The target was the putative polyhydroxyalkanoic acid system protein from Atopomonas.

Target sequence: MAIRIERDHALGLDEARNRAEQLAAKLAQKFDVRYRWEGNTLQFKRSGVDGKIDVAEHRIALFMSLGLMLAPLAGTIRGEIEKTLDQWLEE

Starting nanobody, numbered sequentially along the chain: EVQLVESGGGLVQAGGSLRLFCAASGFTISDYITAWLRQAPGKRREWVALILPNGNTFYADSVKDRFTISRDNAKNTVSLQMNSLKPEDTAIYFCARPLGLDDNLWGQGTQVTVSS

Structure prediction before any mutation:
């Protein structure tokens, strides 16, 4: 199961990185995933999940691959991500 | 060697209750996601419930408010309390945890039969 979400933004790189980390922290709390920065990419890791958030000056792209055990949460995870990104990008 | 073993299955009348247990050997169950899945005859294995290491729980819509997943760290077990059972809940119930993205540890399964 894969989640792919991409959005344009006018936040600039530094603010987009701050917002991405806030999203990552929310996902970590709710779904017990870990994350770390590698350049401008947040990498997510836990048994049953691989994912990343690529942050660029005018674009943010999220990819997340869910194993069998977490695939049932895909809709909930997608909903949290889309809600958060839509709020940011409508501002 | 790491192992999961299910128990507690049996025959029960519709409206009744059962409690299933998933015992872990060779690892600490609270360090991992644990899920219950079930497979009815002629059907694909379907997800039922899961519990995260941080204690958060999630349920399939078909069992929400009837089933409760919980964990007993002292006994190294996860359990599934099943209330208001229906004939549609008849299945082999499996517990599982991930080993990697596409690799999982499964128990042998325990049969639950709900008669009308």
């Amino acid at each position: 199961m894969a989640i792919r979400i991409e959005r344009d933004h006018a936040l600039g790189l530094d603010e987009a990185r701050n917002r991405a980390e806030q999203l990552a922290a929310k996902l970590a709390q709710k779904f017990d995933v870990r994350y770390r920065w590698e350049g401008n990419t947040l990498q997510f890791k836990r048994s049953g999940v691989d994912g990343k958030i690529d942050v660029a000056e005018h674009r943010i792209a999220l990819f997340m691959s869910l194993g069998l055990m977490l695939a049932p949460l895909a809709g909930t995870i997608r909903g949290e991500i889309e809600k958060t990104l839509d709020q940011w990008l409508e501002e | 060697e790491v192992q999961l073993v299910e128990s507690g299955g049996g025959l029960v009348q519709a409206g009744g209750s059962l409690r299933l247990f998933c015992a872990a050997s060779g690892f600490t169950i609270s360090d991992y996601i644990t899920a219950w899945l079930r497979q009815a005859p002629g059907k694909r294995r379907e997800w039922v419930a899961l519990i995260l290491p941080n204690g958060n729980t999630f349920y399939a819509d078909s069992v929400k408010d009837r089933f409760t997943i919980s964990r007993d760290n002292a006994k190294n077990t996860v359990s599934l309390q099943m209330n208001s059972l229906k004939p549609e809940d008849t299945a082999i119930y499996f517990c599982a945890r991930p080993l990697g993205l596409d690799d999982n540890l499964w128990g042998q399964g325990t049969q639950v039969t709900v008669s009308s």

All structures and outcomes reported here were computed, and remain plausible predictions that no measurement has confirmed.

## Design 1: T34I and L101Q

In the binder, T34I changed a CDR1 residue with no stable target contact, and L101Q replaced a CDR3 leucine lying against target Gly48, Val49, Ser65 and Leu66. The design ranked about level with the starting sequence, which remained the baseline. Gln101 lost that packing but formed a backbone-to-backbone hydrogen bond with target Leu68, so gains and losses may have cancelled.

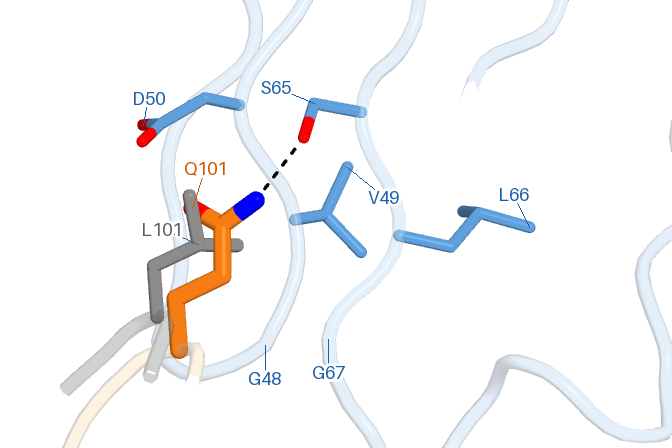
L101Q beside target Gly48, Val49, Ser65 and Leu66, with the old side chain in gray, the new one in orange and target residues in blue. Here and below, any dashes link polar atoms that lie close in one sampled model; a bond that most other predictions lack is treated as absent in the text.

## Design 2: P53H and P98T

Two binder prolines were replaced: Pro53 in CDR2, which touched target Asp32, and Pro98 in CDR3, which touched target Ser47 and Met69. Predicted binding was essentially unchanged, and neither change was kept. His53 hydrogen-bonded to Asp32 and reached target Arg46, while Thr98 retained the packing and hydrogen-bonded to Ser47. These bonds may only have repaid the cost of removing water from the polar groups.

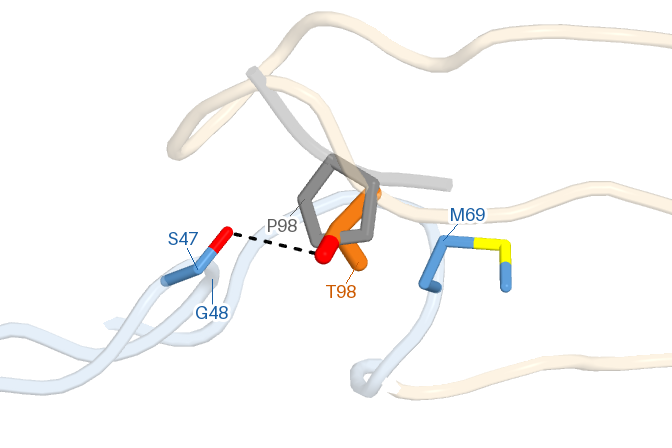
P98T with target Ser47, Gly48 and Met69.

## Design 3: A96M and P98H

Both changes enlarged CDR3 residues that rested against target Met69, with Pro98 also meeting Ser47. The design ranked worse and was set aside. No reliable binding arrangement emerged, so crowding around Met69 was only a possible explanation.

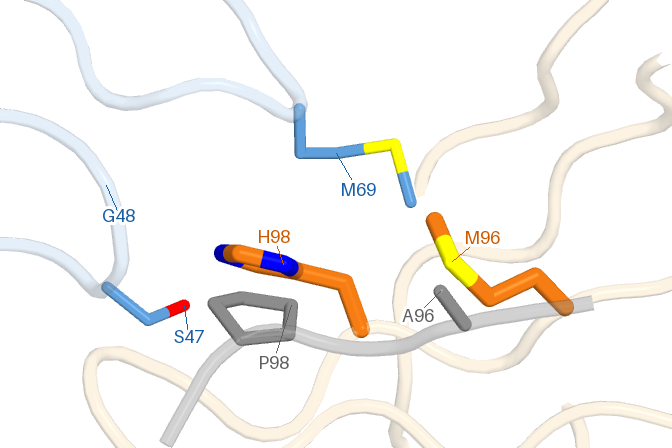
A96M and P98H near target Ser47, Gly48 and Met69.

## Design 4: P98L

Binder Pro98, in contact with target Ser47 and Met69, became leucine as a single change. This was predicted to impair binding severely, and the baseline stood. The binder could not be placed with confidence. A bulky, branched side chain may have fitted poorly where the compact proline had sat.

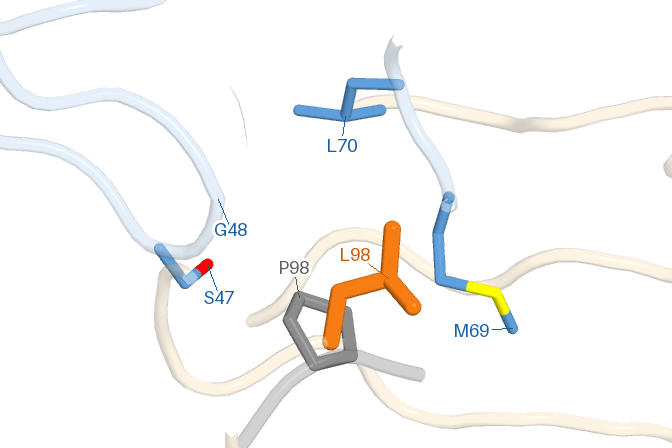
P98L with target Ser47, Gly48, Met69 and Leu70.

## Design 5: N54L and L99I

Asn54 in CDR2 had hydrogen-bonded to the backbone of target Gln29 and touched Asp32, while Leu99 in CDR3 only grazed target Ser47. Replacing both left the ranking about the same, and the baseline was retained. Leu54 rested against Gln29 without the hydrogen bond, and Ile99 made a backbone hydrogen bond to Ser47. The Asn54 bond therefore appeared dispensable, or at least replaceable.

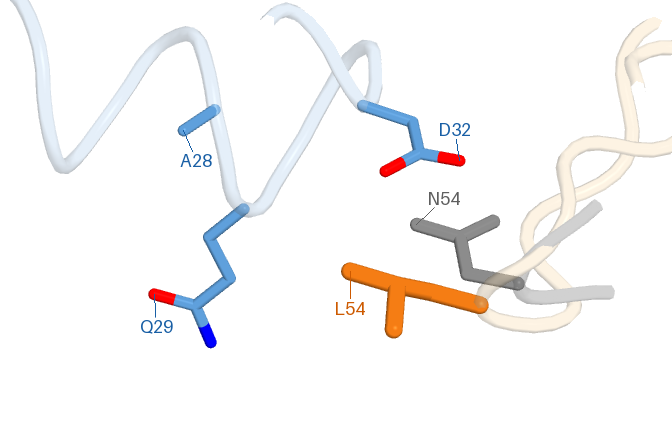
N54L beside target Ala28, Gln29 and Asp32.

## Design 6: L52H and R97I

L52H replaced a CDR2 leucine lying against target Phe31 and Asp32, and R97I replaced a CDR3 arginine with marginal contact to target Met69. The design ranked far worse, gave no dependable complex and was dropped. The more polar histidine may have suited Phe31 poorly, although losing Arg97 could also have disturbed the binder's loop.

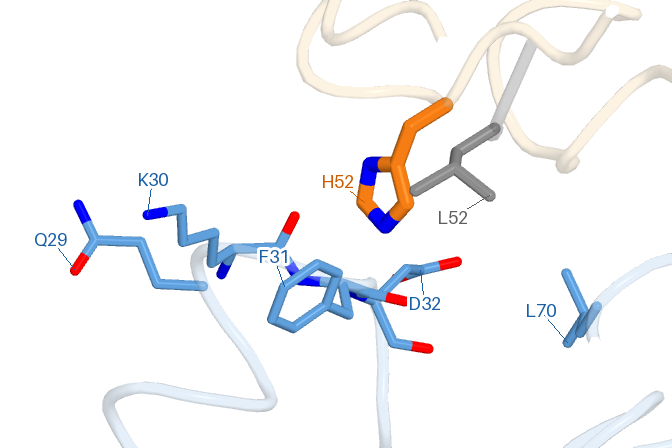
L52H with target Lys30, Phe31, Asp32 and Leu70.

## Design 7: L50F and L101M

Two binder leucines were exchanged for other hydrophobic residues. Leu50 in CDR2 had touched target Leu73, and Leu101 had covered target Gly48, Val49, Ser65 and Leu66. The modelled interaction was about as strong as before, so neither change was adopted. Met101 kept the same partners, and Phe50 additionally reached target Met69, Leu70 and Pro72. The contacts did not explain why this wider packing brought no gain.

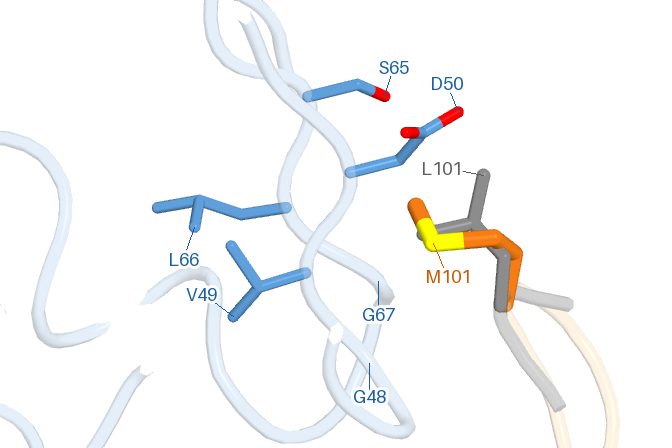
L101M beside target Gly48, Val49, Ser65 and Leu66.

## Design 8: P53Y and L99S

Tyrosine replaced binder Pro53, which sat against target Asp32, and serine replaced binder Leu99, which brushed target Ser47. The pair was predicted to impair binding and was discarded. With the binder's placement uncertain, the effect of added bulk at position 53 could not be separated from that of a smaller residue at 99.

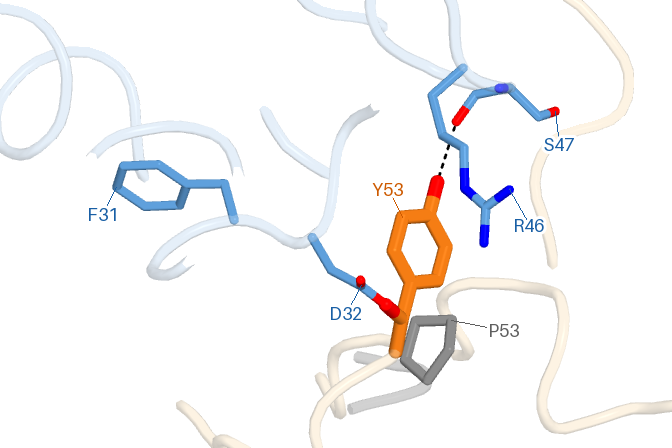
P53Y with target Phe31, Asp32, Arg46 and Ser47.

## Design 9: F58L

This change removed a CDR2 aromatic ring that contacted target Phe31 and Leu73. The ranking hardly moved, and the baseline kept its phenylalanine. Leu58 still reached Leu73 but no longer met Phe31, suggesting that a smaller hydrophobic side chain was sufficient here.

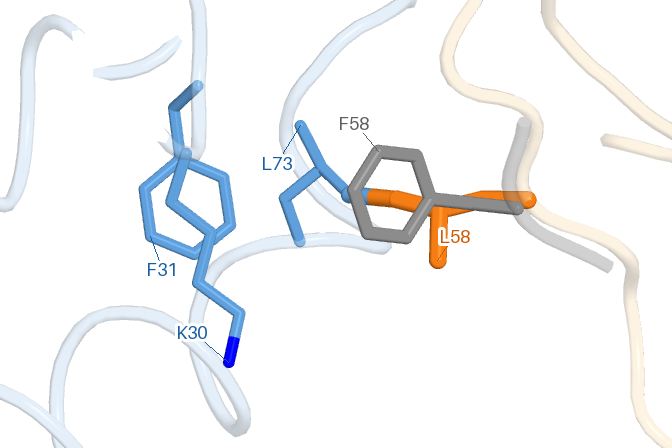
F58L near target Lys30, Phe31 and Leu73.

## Design 10: L52A and L99G

Two binder leucines were cut back: Leu52, which lay on target Phe31 and Asp32, and Leu99, which scarcely reached target Ser47. The design ranked worse and was not kept. No trustworthy pose was obtained. Alanine may have left Phe31 poorly covered, or glycine may have made CDR3 too flexible.

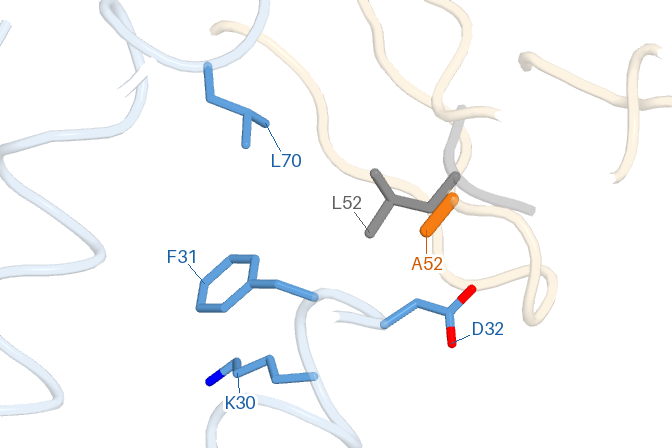
L52A with target Lys30, Phe31, Asp32 and Leu70.

## Design 11: L50M and L101F

Methionine replaced binder Leu50, next to target Leu73, and phenylalanine replaced binder Leu101, over target Gly48, Val49, Ser65 and Leu66. The modelled interaction got stronger, and this design became the baseline.

Phe101 kept those partners, added target Gly67 and formed a backbone-to-backbone hydrogen bond with Leu68. Met50 touched target Met69 as well as Leu73. Elsewhere, binder Ile33 reached Met69 and binder Asn56 bonded to the backbone of target Gln29, while some contacts disappeared, including that of binder Pro98 with Ser47. A flat ring plausibly suited the backbone exposed by the target's glycines, but neither change was tested alone. The Leu68 bond had also appeared in design 1 without a net benefit.

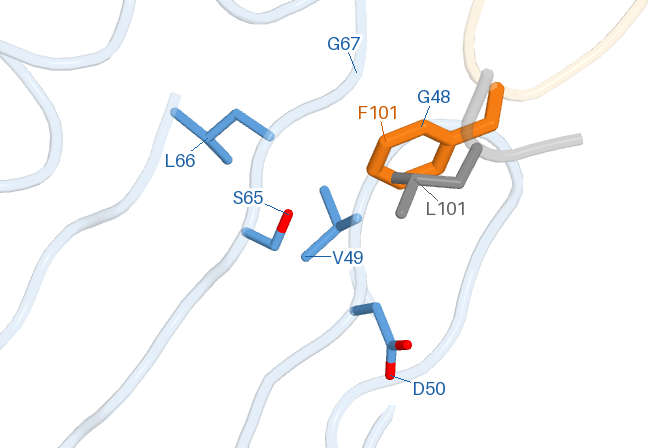
L101F beside target Gly48, Val49, Ser65, Leu66 and Gly67.

## Design 12: P98L

Leucine was introduced at binder position 98 on the new baseline, where the proline touched only target Met69. The design ranked worse, and the proline stayed. Leu98 still met Met69, but binder Ile33 lost target Met69 and Leu70, and binder Ala35 also lost Met69. Although binder Trp106 gained contact with Met69, the leucine seemed to displace CDR1 from this hydrophobic stretch.

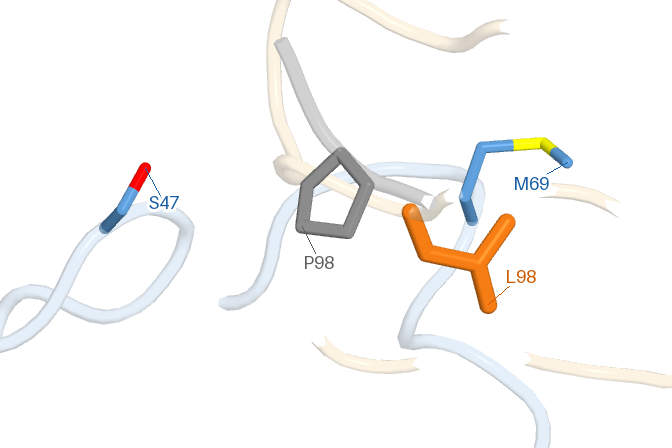
P98L with target Ser47 and Met69.

## Design 13: P98F and G100N

In CDR3, phenylalanine replaced Pro98 beside target Met69, and asparagine replaced Gly100, which had no persistent target contact. The changes were predicted to impair binding greatly and were not retained. The complex was too uncertain for contacts to be assigned. Crowding at position 98 would agree with the leucine results, though the loop may also have needed glycine's backbone freedom.

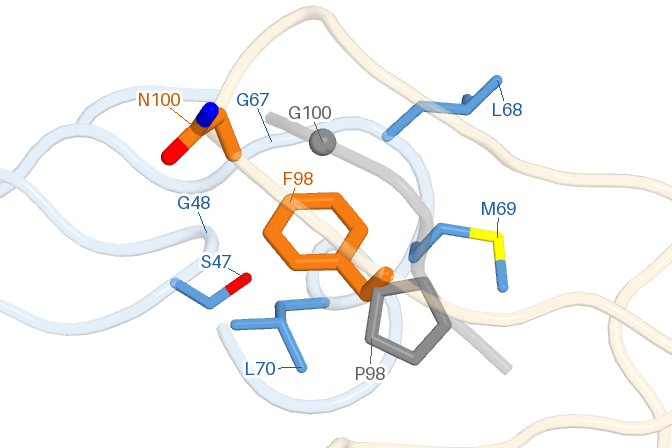
P98F and G100N near target Ser47, Gly48, Leu68 and Met69.

## Design 14: L99Q and N104R

Both changes fell in CDR3, where Leu99 now had no stable target contact and Asn104 only skimmed target Leu68 and Met69. The design ranked better, and both were carried into the baseline. Arg104 packed against Leu68 and Met69, whereas Gln99 made no lasting contact. The gain came despite binder Ala35 and Met50 losing Met69, and binder Phe58 losing target Lys30. Arginine's longer reach was a plausible cause, but an indirect contribution from Gln99 could not be excluded.

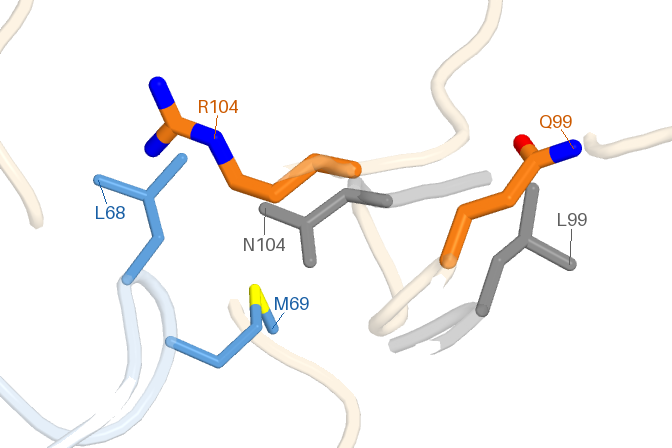
N104R and L99Q with target Leu68 and Met69.

## Design 15: N56I and F58L

In CDR2, Asn56 had hydrogen-bonded to the backbone of target Gln29 and Lys30, and Phe58 had touched target Phe31 and Leu73. With both replaced, the modelled interaction got much weaker, and the baseline stood. No reliable pose was found. Because F58L alone had been tolerated on the earlier baseline, the likelier cause was N56I, whose side chain cannot form hydrogen bonds.

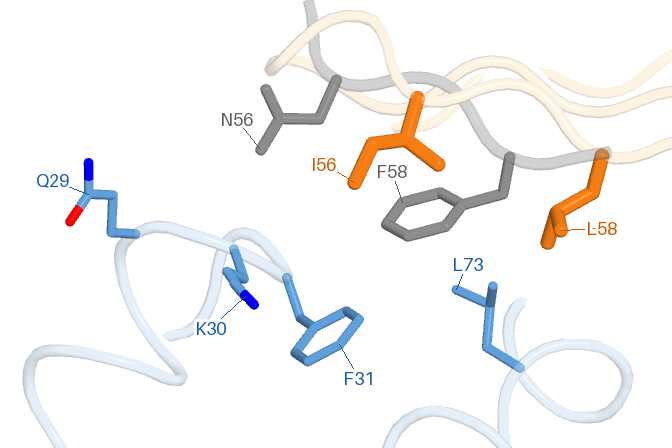
N56I and F58L near target Gln29, Lys30, Phe31 and Leu73.

## Design 16: R104F

Binder Arg104, lying along target Leu68 and Met69, became phenylalanine. The change was predicted to impair binding and was not adopted. Phe104 touched the same residues and binder Ile33 reached target Arg46, but binder Phe101 lost target Ser65. The site may have preferred a flexible chain with a water-compatible tip to a rigid ring, despite its hydrophobic partners.

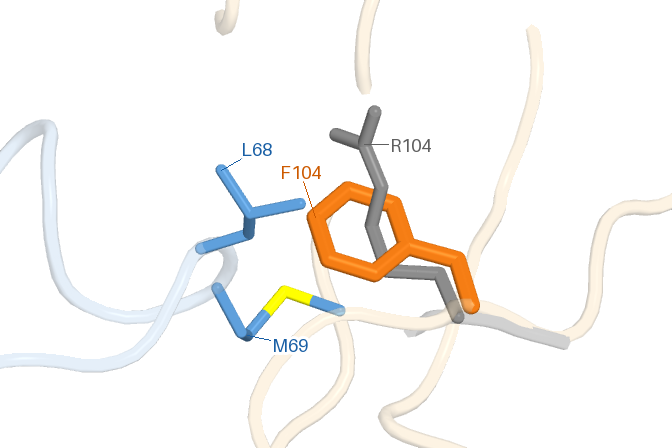
R104F beside target Leu68 and Met69.

## Design 17: P98E

Glutamate replaced binder Pro98, whose only partner was target Met69. The change was predicted to improve binding and entered the baseline. Glu98 preserved the Met69 contact and formed a salt bridge with target Arg46, which binder Ile33 now also touched. Charge pairing probably explained the gain, with a slender side chain fitting where leucine had not.

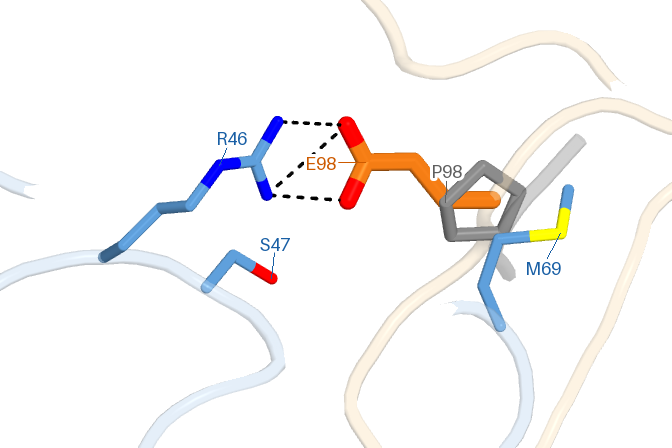
P98E with target Arg46, Ser47 and Met69.

## Design 18: N54Y and N56W

Aromatic residues replaced two CDR2 asparagines. Asn54 had hydrogen-bonded to target Asp32 and the Gln29 backbone, and Asn56 to the backbone of target Gln29 and Lys30. The design ranked far worse and was discarded. Tyr54 touched Gln29 and still bonded to Asp32, and Trp56 lay against Lys30, but the bonds to the Gln29 and Lys30 backbone were gone. Binder Leu52 also lost Asp32. Packing apparently could not replace these bonds, and the earlier tolerance of N54L pointed to position 56 as the more sensitive.

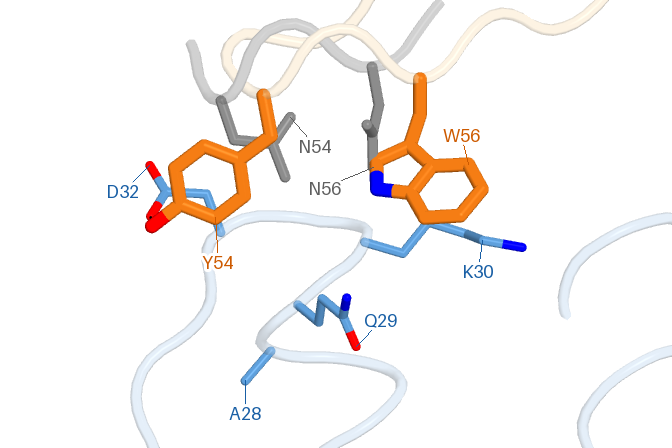
N54Y and N56W near target Ala28, Gln29, Lys30 and Asp32.

## The final design

Design 17 was the best overall, carrying L50M, P98E, L99Q, L101F and N104R. It ranked far better than the starting nanobody, and its interface was predicted with confidence.

Final sequence: EVQLVESGGGLVQAGGSLRLFCAASGFTISDYITAWLRQAPGKRREWVAMILPNGNTFYADSVKDRFTISRDNAKNTVSLQMNSLKPEDTAIYFCAREQGFDDRLWGQGTQVTVSS

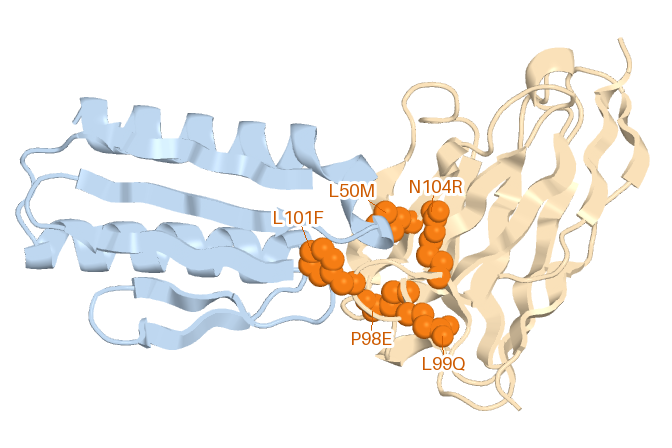
The whole final complex, with the target in pale blue, the binder in pale orange and side chains that differ from the start as orange spheres.

## What the predictions favored

The predictions favored a binder that covered the target's hydrophobic stretch of Leu68, Met69, Leu70, Pro72 and Leu73. In the final model, binder Ile33, Ala35, Trp47, Met50 and Phe58 supplied much of this nonpolar cover, with some latitude in side-chain size at positions 50 and 58.

In CDR3, the clearest preference was for glutamate at 98, paired with target Arg46, the only gain traced to a single change. The best designs also had an aromatic ring at 101, over the surface around target Gly48 and Gly67, and a long, flexible arginine at 104, along Leu68 and Met69, though each arrived with a second change. In CDR2, paired changes suggested keeping leucine at 52 against target Phe31, and a small hydrogen-bonding residue such as asparagine at 56 against the backbone of target Gln29 and Lys30.

The predictions disfavored leucine at binder position 98 and phenylalanine in place of Arg104. Less certainly, they also argued against aromatic rings at 98, histidine or alanine at 52, and bulky hydrophobic residues at 56.